# Tuning a nanobody against a Nonomuraea kinase domain

The target is a protein kinase domain-containing protein from Nonomuraea, and the sequence used here may be just one domain of it.

Target sequence: QPGSLNLHLQQRAGAGVSLAWSLQVLDQVLAGLQAAALSDIIHLDIKPQNIVLDGPANIRIIDWGMSQLHQAGKSVSTVSPGGTKWFASPEQLGATDAAPSGLSDLYGVGALAYWLLTGQAPLRREIETTIGTDAGADLLQVRHLMQAGTRPERADHLTPNVPEHLGRLIDQWLNYTPTNRIPHGMNPTAALSWARTALS

The site was largely helical. It ran from the target's L9, Q10 and A13, across W115 and the T118–G119–Q120 turn, to a polar helix carrying R124, R125, E128 and T129, with L158 and P160 alongside.

The binder was a 120-residue nanobody, numbered sequentially along its chain rather than by an antibody scheme.

Starting design: EVQLVESGGGLVQPGGSLRLSCTTSTSIFDLYRMGWYRQAPGKQRELVASIITPRFTNYADSMKGRFTISRDNARNTVFLEMNNLTTEDTAVYYCNARGRYPVDDSPSYWGQGTQVTVSS

Here is the predicted structure of the unmutated complex.
Amino acid sequence: QPGSLNLHLQQRAGAGVSLAWSLQVLDQVLAGLQAAALSDIIHLDIKPQNIVLDGPANIRIIDWGMSQLHQAGKSVSTVSPGGTKWFASPEQLGATDAAPSGLSDLYGVGALAYWLLTGQAPLRREIETTIGTDAGADLLQVRHLMQAGTRPERADHLTPNVPEHLGRLIDQWLNYTPTNRIPHGMNPTAALSWARTALS
Amino acid sequence: EVQLVESGGGLVQPGGSLRLSCTTSTSIFDLYRMGWYRQAPGKQRELVASIITPRFTNYADSMKGRFTISRDNARNTVFLEMNNLTTEDTAVYYCNARGRYPVDDSPSYWGQGTQVTVSS
Repeated sequence: QPGSLNLHLQQRAGAGVSLAWSLQVLDQVLAGLQAAALSDIIHLDIKPQNIVLDGPANIRIIDWGMSQLHQAGKSVSTVSPGGTKWFASPEQLGATDAAPSGLSDLYGVGALAYWLLTGQAPLRREIETTIGTDAGADLLQVRHLMQAGTRPERADHLTPNVPEHLGRLIDQWLNYTPTNRIPHGMNPTAALSWARTALS
Repeated sequence: EVQLVESGGGLVQPGGSLRLSCTTSTSIFDLYRMGWYRQAPGKQRELVASIITPRFTNYADSMKGRFTISRDNARNTVFLEMNNLTTEDTAVYYCNARGRYPVDDSPSYWGQGTQVTVSS
């Protein structure tokens, strides 16, 4: 997709992107998801290819096809071939019995944040150590890694410009268990509003 | 297209050290994750180490503590320092470049390889 976030970053020179710019992009993604949630719409396919830049720091979320399948009552626990495995939540990969929800979108934003700030999707570093090749892992290998309790290295440990509290926040959004992605006892409907406040 | 040229291989005694270098042809070197892989006869190519930044490195478990990957972005060069070498380290060592910010399996670029032989 021309103008997508992944193509934009793959063409930049030097060290990664600035923290400030990354936070602006993430806030706009959360704002778009928050607006959709007012109509009970969840995206379920948040990844860099589905974020389009419409100016220096203005973004648009595209490809709501997984949302249509979910609203039609079809299973969204299977990620399409050629995929989104690196940004899909454990529940979307079938690693747990939990149904996908708005908290699955929060995981997707966590994975996007991790990717923006470190240069790789979560768990990619860990699985490359395990399989030992330059070939990509398949969906079952990623699922098994999650089920085994493997956690991605904290973003703030890998990237010096990421503050510790942001690294902890991203790690929380990437929690295996959906309800642990938000503060204990919080209504899941408040998750995206909370996430925007926590990001700032 | 990225061209990769390895150097620094050779014959070394057990317990010895070698430093491998890999120089790239691209002016956008800092956009790449750089890595070293190796392949012994009859075995599959395996990761030795990779680096994005000095704090973002990855090592195969058997290499930790003996091998160190580093990069010099000003000279478009990645290094592998290999210490306490054993005969098990005998292999062809390949330099690899892969784009930063992968979303799926990204294409890799490979050097021709440099032979490392550890024998008395």

Its CDR3 lay around the target's W115, its CDR2 covered Q120, R125 and L158, and R33 in its CDR1 formed a salt bridge with the target's E128. Every structure and effect below was computed, and none comes from a binding measurement. Each design was made from, and compared with, the best one so far, called the template.

## 1. D104→S

With D104→S in CDR3, the design ranked lower than the starting template. The aspartate had hydrogen-bonded through its backbone to the target's R124, whereas the serine variant could not be placed reliably on the target. Serine can offer the same backbone bond, so that contact does not explain the loss. A negative charge near the arginine may have mattered.

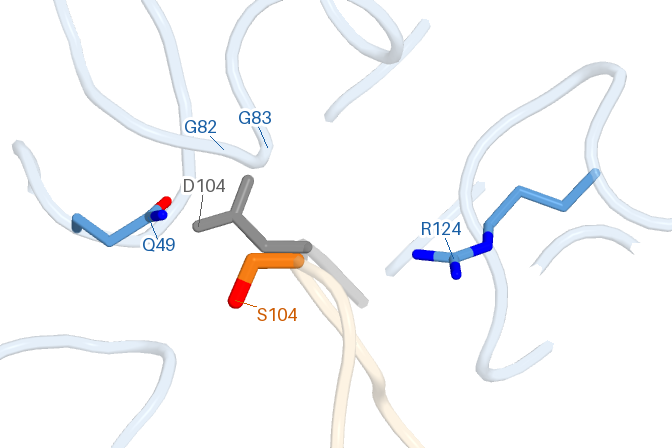
D104→S near the target's Q49, G82, G83 and R124, with the old side chain gray, the new one orange and target residues blue. These views use one predicted model apiece and draw its polar contacts as dashes; the text counts only contacts that most of the models share.

## 2. R98→H/S106→Y

The CDR3 pair R98→H/S106→Y scored below the template. R98 had only grazed the target's E128 and D134, S106 had no consistent partner, and the variant's binding mode was uncertain. Shorter, mostly neutral histidine may have given up an attraction to those acids, or bulky tyrosine may have disturbed the loop. The two swaps could not be separated.

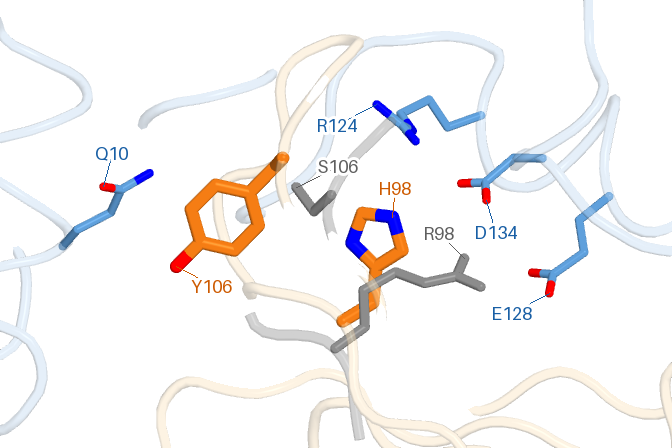
R98→H/S106→Y, shown with the target's Q10, R124, E128 and D134.

## 3. N58→I

The predicted effect of N58→I in CDR2 was negative. The asparagine had rested against the target's R125 and hydrogen-bonded to both that residue's backbone and T129. No dependable model of the complex emerged with isoleucine. It is similar in size but has no side-chain donor or acceptor, which suggests that this spot needed polar pairing as well as bulk.

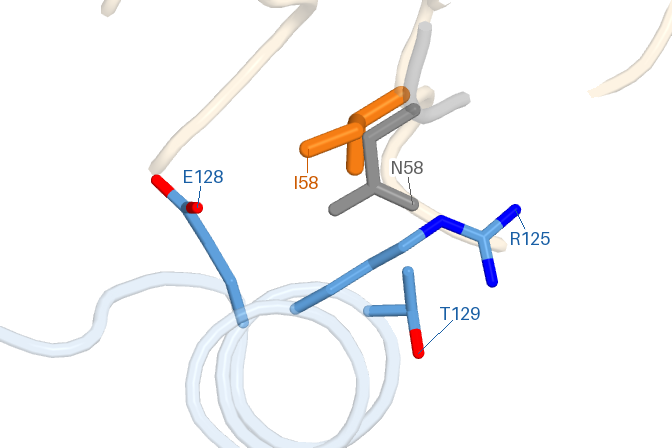
N58→I beside the target's R125, E128 and T129.

## 4. L31→K

L31→K, in CDR1, was expected to give a weaker binder. Leucine had made a small nonpolar contact with the target's A13, while the lysine variant found no well-defined position. An alanine methyl group offers nothing to a charge, and the target's nearby R12 may have made a positive one less welcome still.

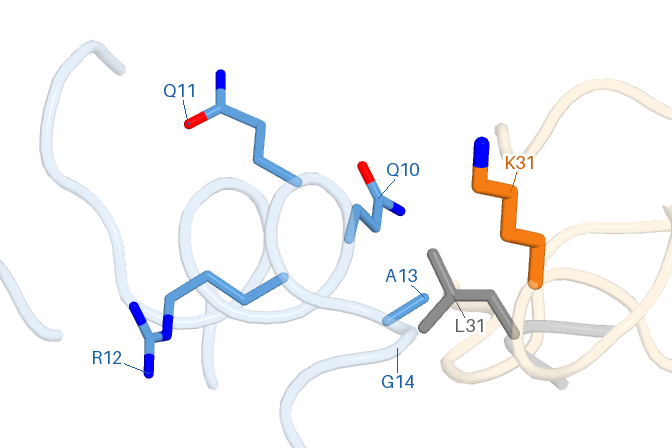
L31→K next to the target's Q10, Q11, R12, A13 and G14.

## 5. L31→D/D105→L

Combining L31→D with D105→L in CDR3 also produced a design that ranked lower. The binder gave up the leucine that met the target's A13, along with an aspartate at the fringe of the target's R124, and its placement became unreliable. Both charges had now fared poorly at position 31, consistent with a preference for a nonpolar residue, although D105→L could have caused this loss. The starting design remained the template.

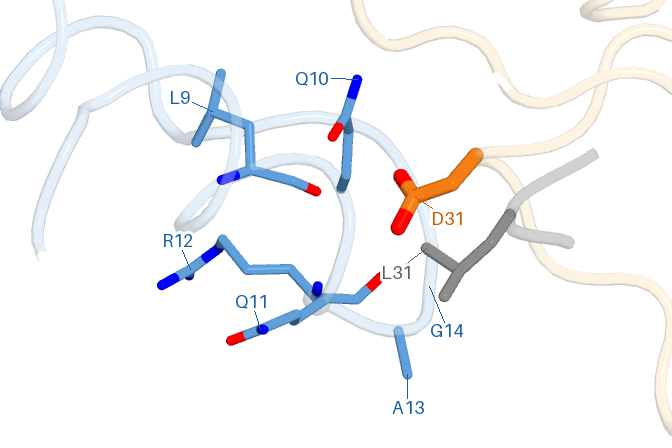
L31→D, with the variant laid onto the earlier design's pose, near the target's L9 to G14.

## 6. F56→Q/Y101→L

The design carrying F56→Q/Y101→L was predicted to bind more weakly. In CDR2, F56 had lain against the target's T118, Q120, R125 and L158. In CDR3, Y101 had nestled among the target's L9, W115, L116 and G119, with hydrogen bonds to Q10, L116 and G119. Removing both rings left no trustworthy pose, and this design alone could not show which one was missed.

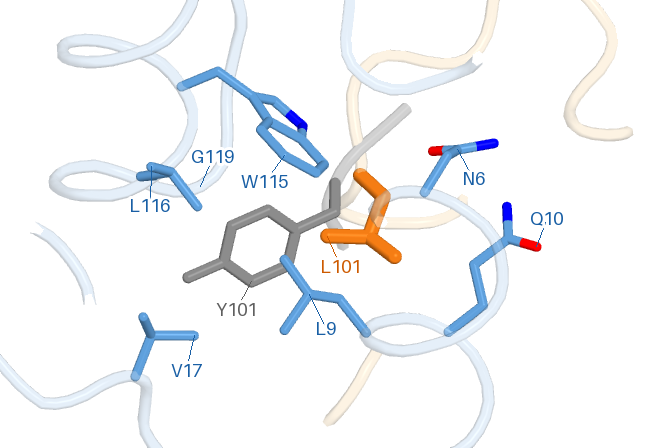
Y101→L among the target's N6, L9, Q10, V17, W115, L116 and G119.

## 7. Y101→F/P102→M

Y101→F/P102→M, at neighboring CDR3 positions, ranked higher and became the template. F101 stayed against the target's L9, W115 and G119 and kept its backbone bond to Q10, though the hydrogen bonds to L116 and G119 disappeared. P102 had touched the target's R124 and bonded through its backbone to W115. Methionine reached the target's L7 and Q10 instead.

The binder's L31 also left the target's A13 for Q10, and both L31 and R100 gained backbone bonds to that glutamine. A plain ring may suit the largely nonpolar pocket, and losing proline may have let the loop resettle, but neither swap was tested alone.

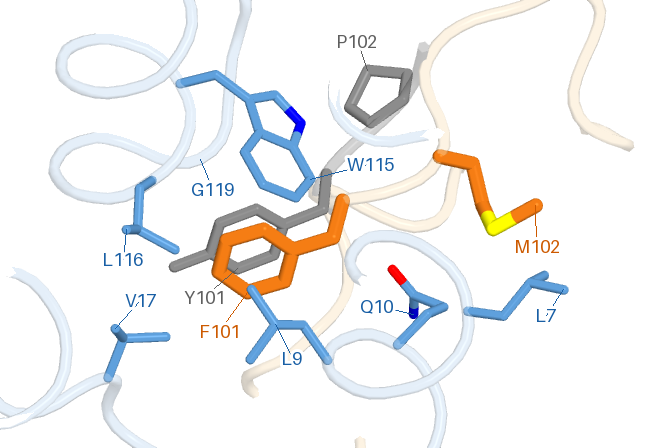
Y101→F/P102→M with the target's L7, L9, Q10, V17, W115, L116 and G119.

## 8. I52→L/R100→Y

I52→L/R100→Y scored far below the new template. I52 in CDR2 had leaned on the target's Q120, and R100 in CDR3 had bridged the target's Q10 and the backbone of T118 with hydrogen bonds. The variant's position on the target was unresolved. Leucine branches differently from isoleucine, and tyrosine is stiffer than arginine and uncharged, so either could have fitted badly against this turn.

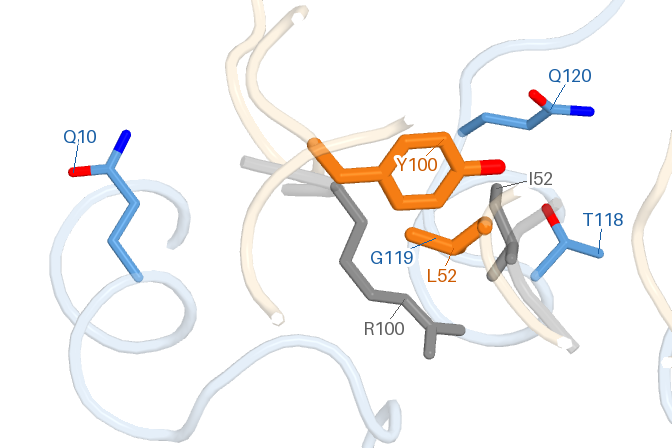
I52→L/R100→Y around the target's Q10, T118, G119 and Q120.

## 9. S108→P

S108→P, late in CDR3, was predicted to bind more tightly and was carried forward. Neither serine nor proline made lasting contact with the target. Elsewhere in the loop, however, V103 gained a contact with the target's N6, and D105 formed a salt bridge with the target's K85. Proline restricts backbone rotation, so it may have helped indirectly by holding CDR3 in a suitable shape.

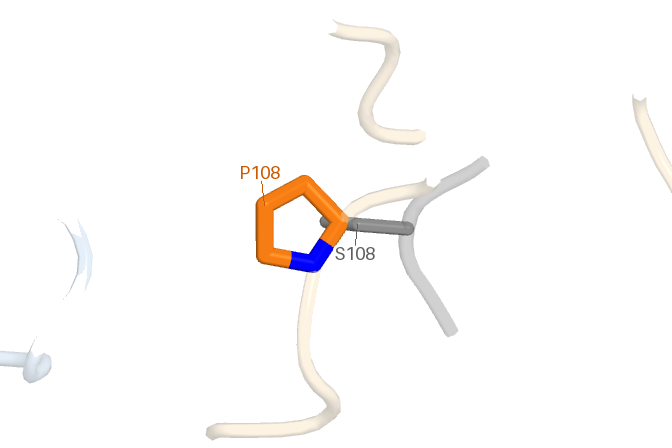
S108→P, with no target residue close enough to be drawn.

## 10. S27→Y/R33→P

For the CDR1 pair S27→Y/R33→P, the predicted effect was strongly negative. S27 had no regular contact, but R33 had supplied the salt bridge to the target's E128, and the variant yielded no credible complex. Proline cannot pair with glutamate and also removes a backbone donor, which could distort the nanobody itself. That makes R33→P the likelier cause, though it was not isolated.

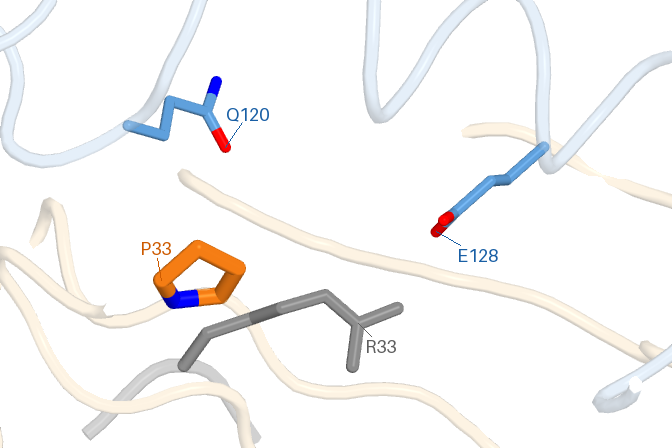
R33→P facing the target's Q120 and E128.

## 11. R55→S/F56→Q

The CDR2 design R55→S/F56→Q scored above the template and replaced it. R55 had lain along the target's L158 and P160, whereas the small serine hydrogen-bonded to the backbone of L158. Q56 kept phenylalanine's contact with the target's L158 and made hydrogen bonds to Q120 and the backbone of T118.

Polar side chains probably suited this patch because it offers accessible backbone groups, but the credit belongs to the pair. F56→Q had also appeared in design 6, so suspicion there now falls on Y101→L, with the caveat that the surrounding sequence differed.

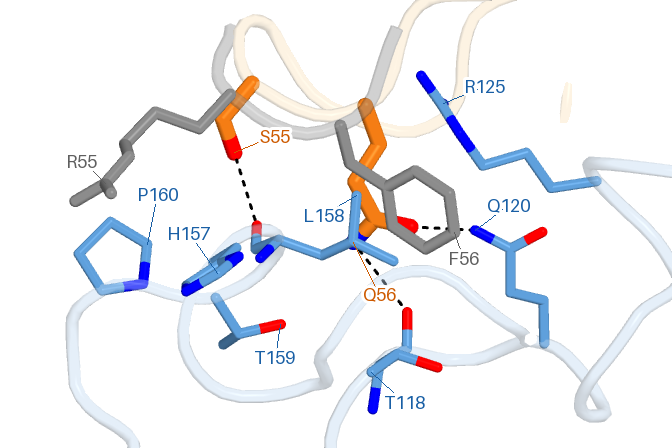
R55→S/F56→Q with the target's T118, Q120, R125 and H157 to P160.

## 12. Y59→D

Y59→D, at the end of CDR2, was expected to make a much weaker binder. Both residues merely brushed the target's T129, so direct contact does not account for the drop. In the binder's framework, Q44, R45 and L47 lost contacts with the target's T133, D134 and T129, respectively. The binder's R33 also came close to the target's like-charged R124.

New contacts from L47 to the target's G132 and from D104 to the target's W86 did not compensate. The tyrosine may have been supporting the nanobody's own binding face.

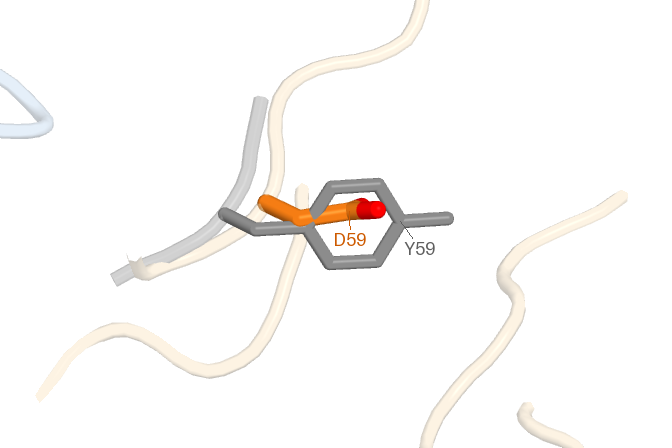
Y59→D, with no target residue near enough to appear.

## 13. G99→N/R100→P

With G99→N/R100→P in CDR3, the design ranked lower. G99 had scarcely reached the target's Q10, while asparagine lay against it and bonded to its backbone. P100 touched the target's G119 but lacked arginine's bonds to Q10 and T118. The binder's L31 also lost its hold on the target's Q10, and R45 parted from the target's D134. Replacing flexible glycine and adding proline next door may have constrained the loop unfavorably.

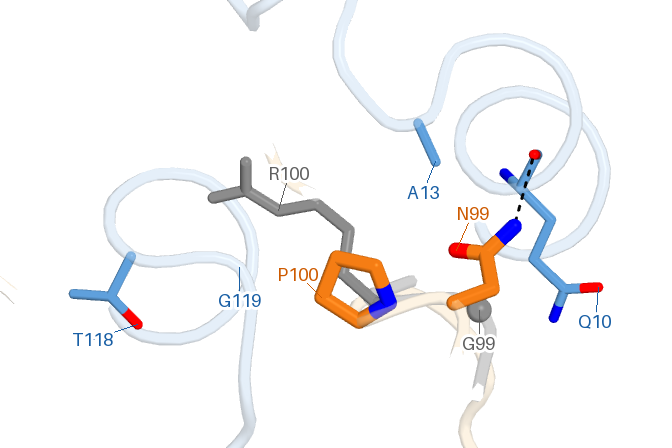
G99→N/R100→P near the target's Q10, A13, T118 and G119.

## 14. Y32→Q

Y32→Q in CDR1 scored far below the template. Tyrosine had made only marginal contact with the target's Q10. Glutamine found a hydrogen bond to the backbone of the target's T118, but the whole binder shifted. Its L31 let go of the target's Q10, its Y37 moved from the target's D134 to G132, and its I52 met the target's R125. The ring may have braced the binding loops, a role that one new hydrogen bond could not replace.

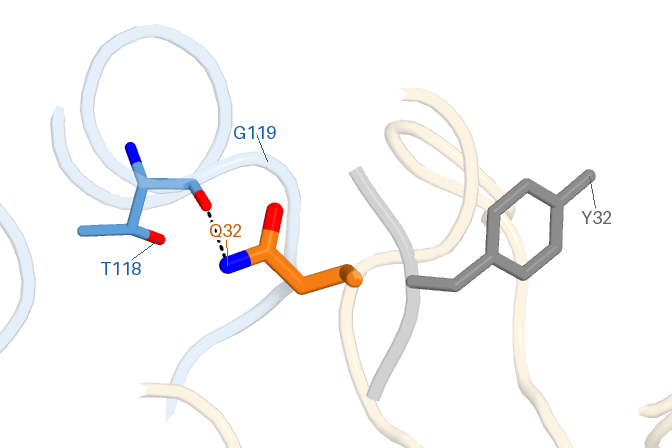
Y32→Q by the target's T118 and G119, with the old binder laid onto the new pose.

## 15. R100→K

The predicted effect of R100→K was positive, and the swap was kept. Lysine rested against the target's G119 without arginine's hydrogen bonds to Q10 and T118, and the binder's Q56 lost its bond to the target's Q120. These contacts do not explain the gain, especially as proline had also touched G119. Unlike the tyrosine and proline tried in paired swaps, lysine stays flexible and positive, and its slimmer tip may have fitted more easily than arginine's.

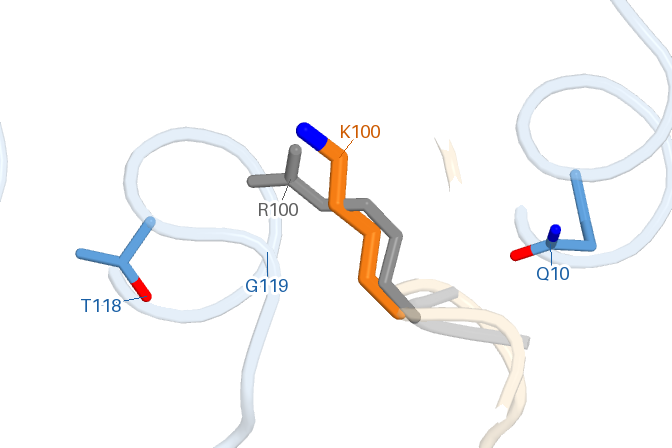
R100→K beside the target's Q10, T118 and G119.

## The resulting nanobody

Design 15 was the best overall, carrying R55→S/F56→Q/R100→K/Y101→F/P102→M/S108→P. It ranked far higher than the starting design, and its interface was predicted with confidence.

Final design: EVQLVESGGGLVQPGGSLRLSCTTSTSIFDLYRMGWYRQAPGKQRELVASIITPSQTNYADSMKGRFTISRDNARNTVFLEMNNLTTEDTAVYYCNARGKFMVDDSPPYWGQGTQVTVSS

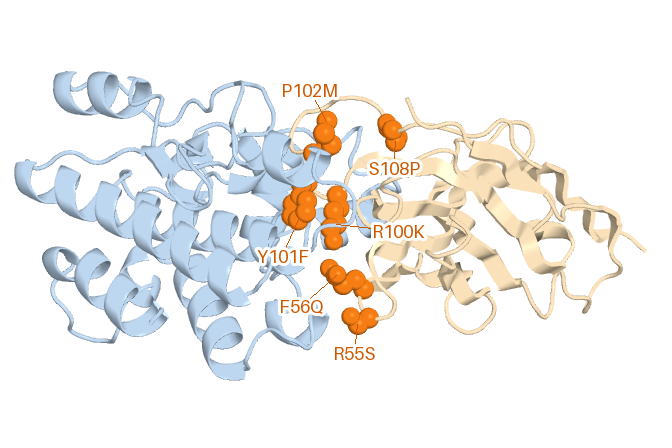
The whole final complex, with the target pale blue, the binder pale orange and side chains that differ from the start shown as orange spheres.

## What this target wants

The predictions favored a nonpolar CDR3 tip. The binder's F101 sat among the target's L9, V17, W115 and G119, with M102 against Q10 and V103 against N6, P48, Q49, F87 and W115. Around that tip, they favored lysine at binder position 100, aspartate at 104 and proline at 108, while D105 paired with the target's K85.

The rest of the site favored mostly polar partners. The binder's S55 and Q56 bonded to the target's backbone at L158 and T118, N58 bonded to R125 and E128, and R33 supplied a countercharge to E128. Nonpolar support came from the binder's I52 on the target's Q120 and from framework L47 on T129 and G132.

The predictions argued against a charge at binder position 31, a hydrophobic replacement for N58 and, less directly, leucine at 101 or proline at 33 or 100. They also favored keeping the binder's Y32 and Y59, which hardly touched the target yet were very costly to swap for glutamine and aspartate.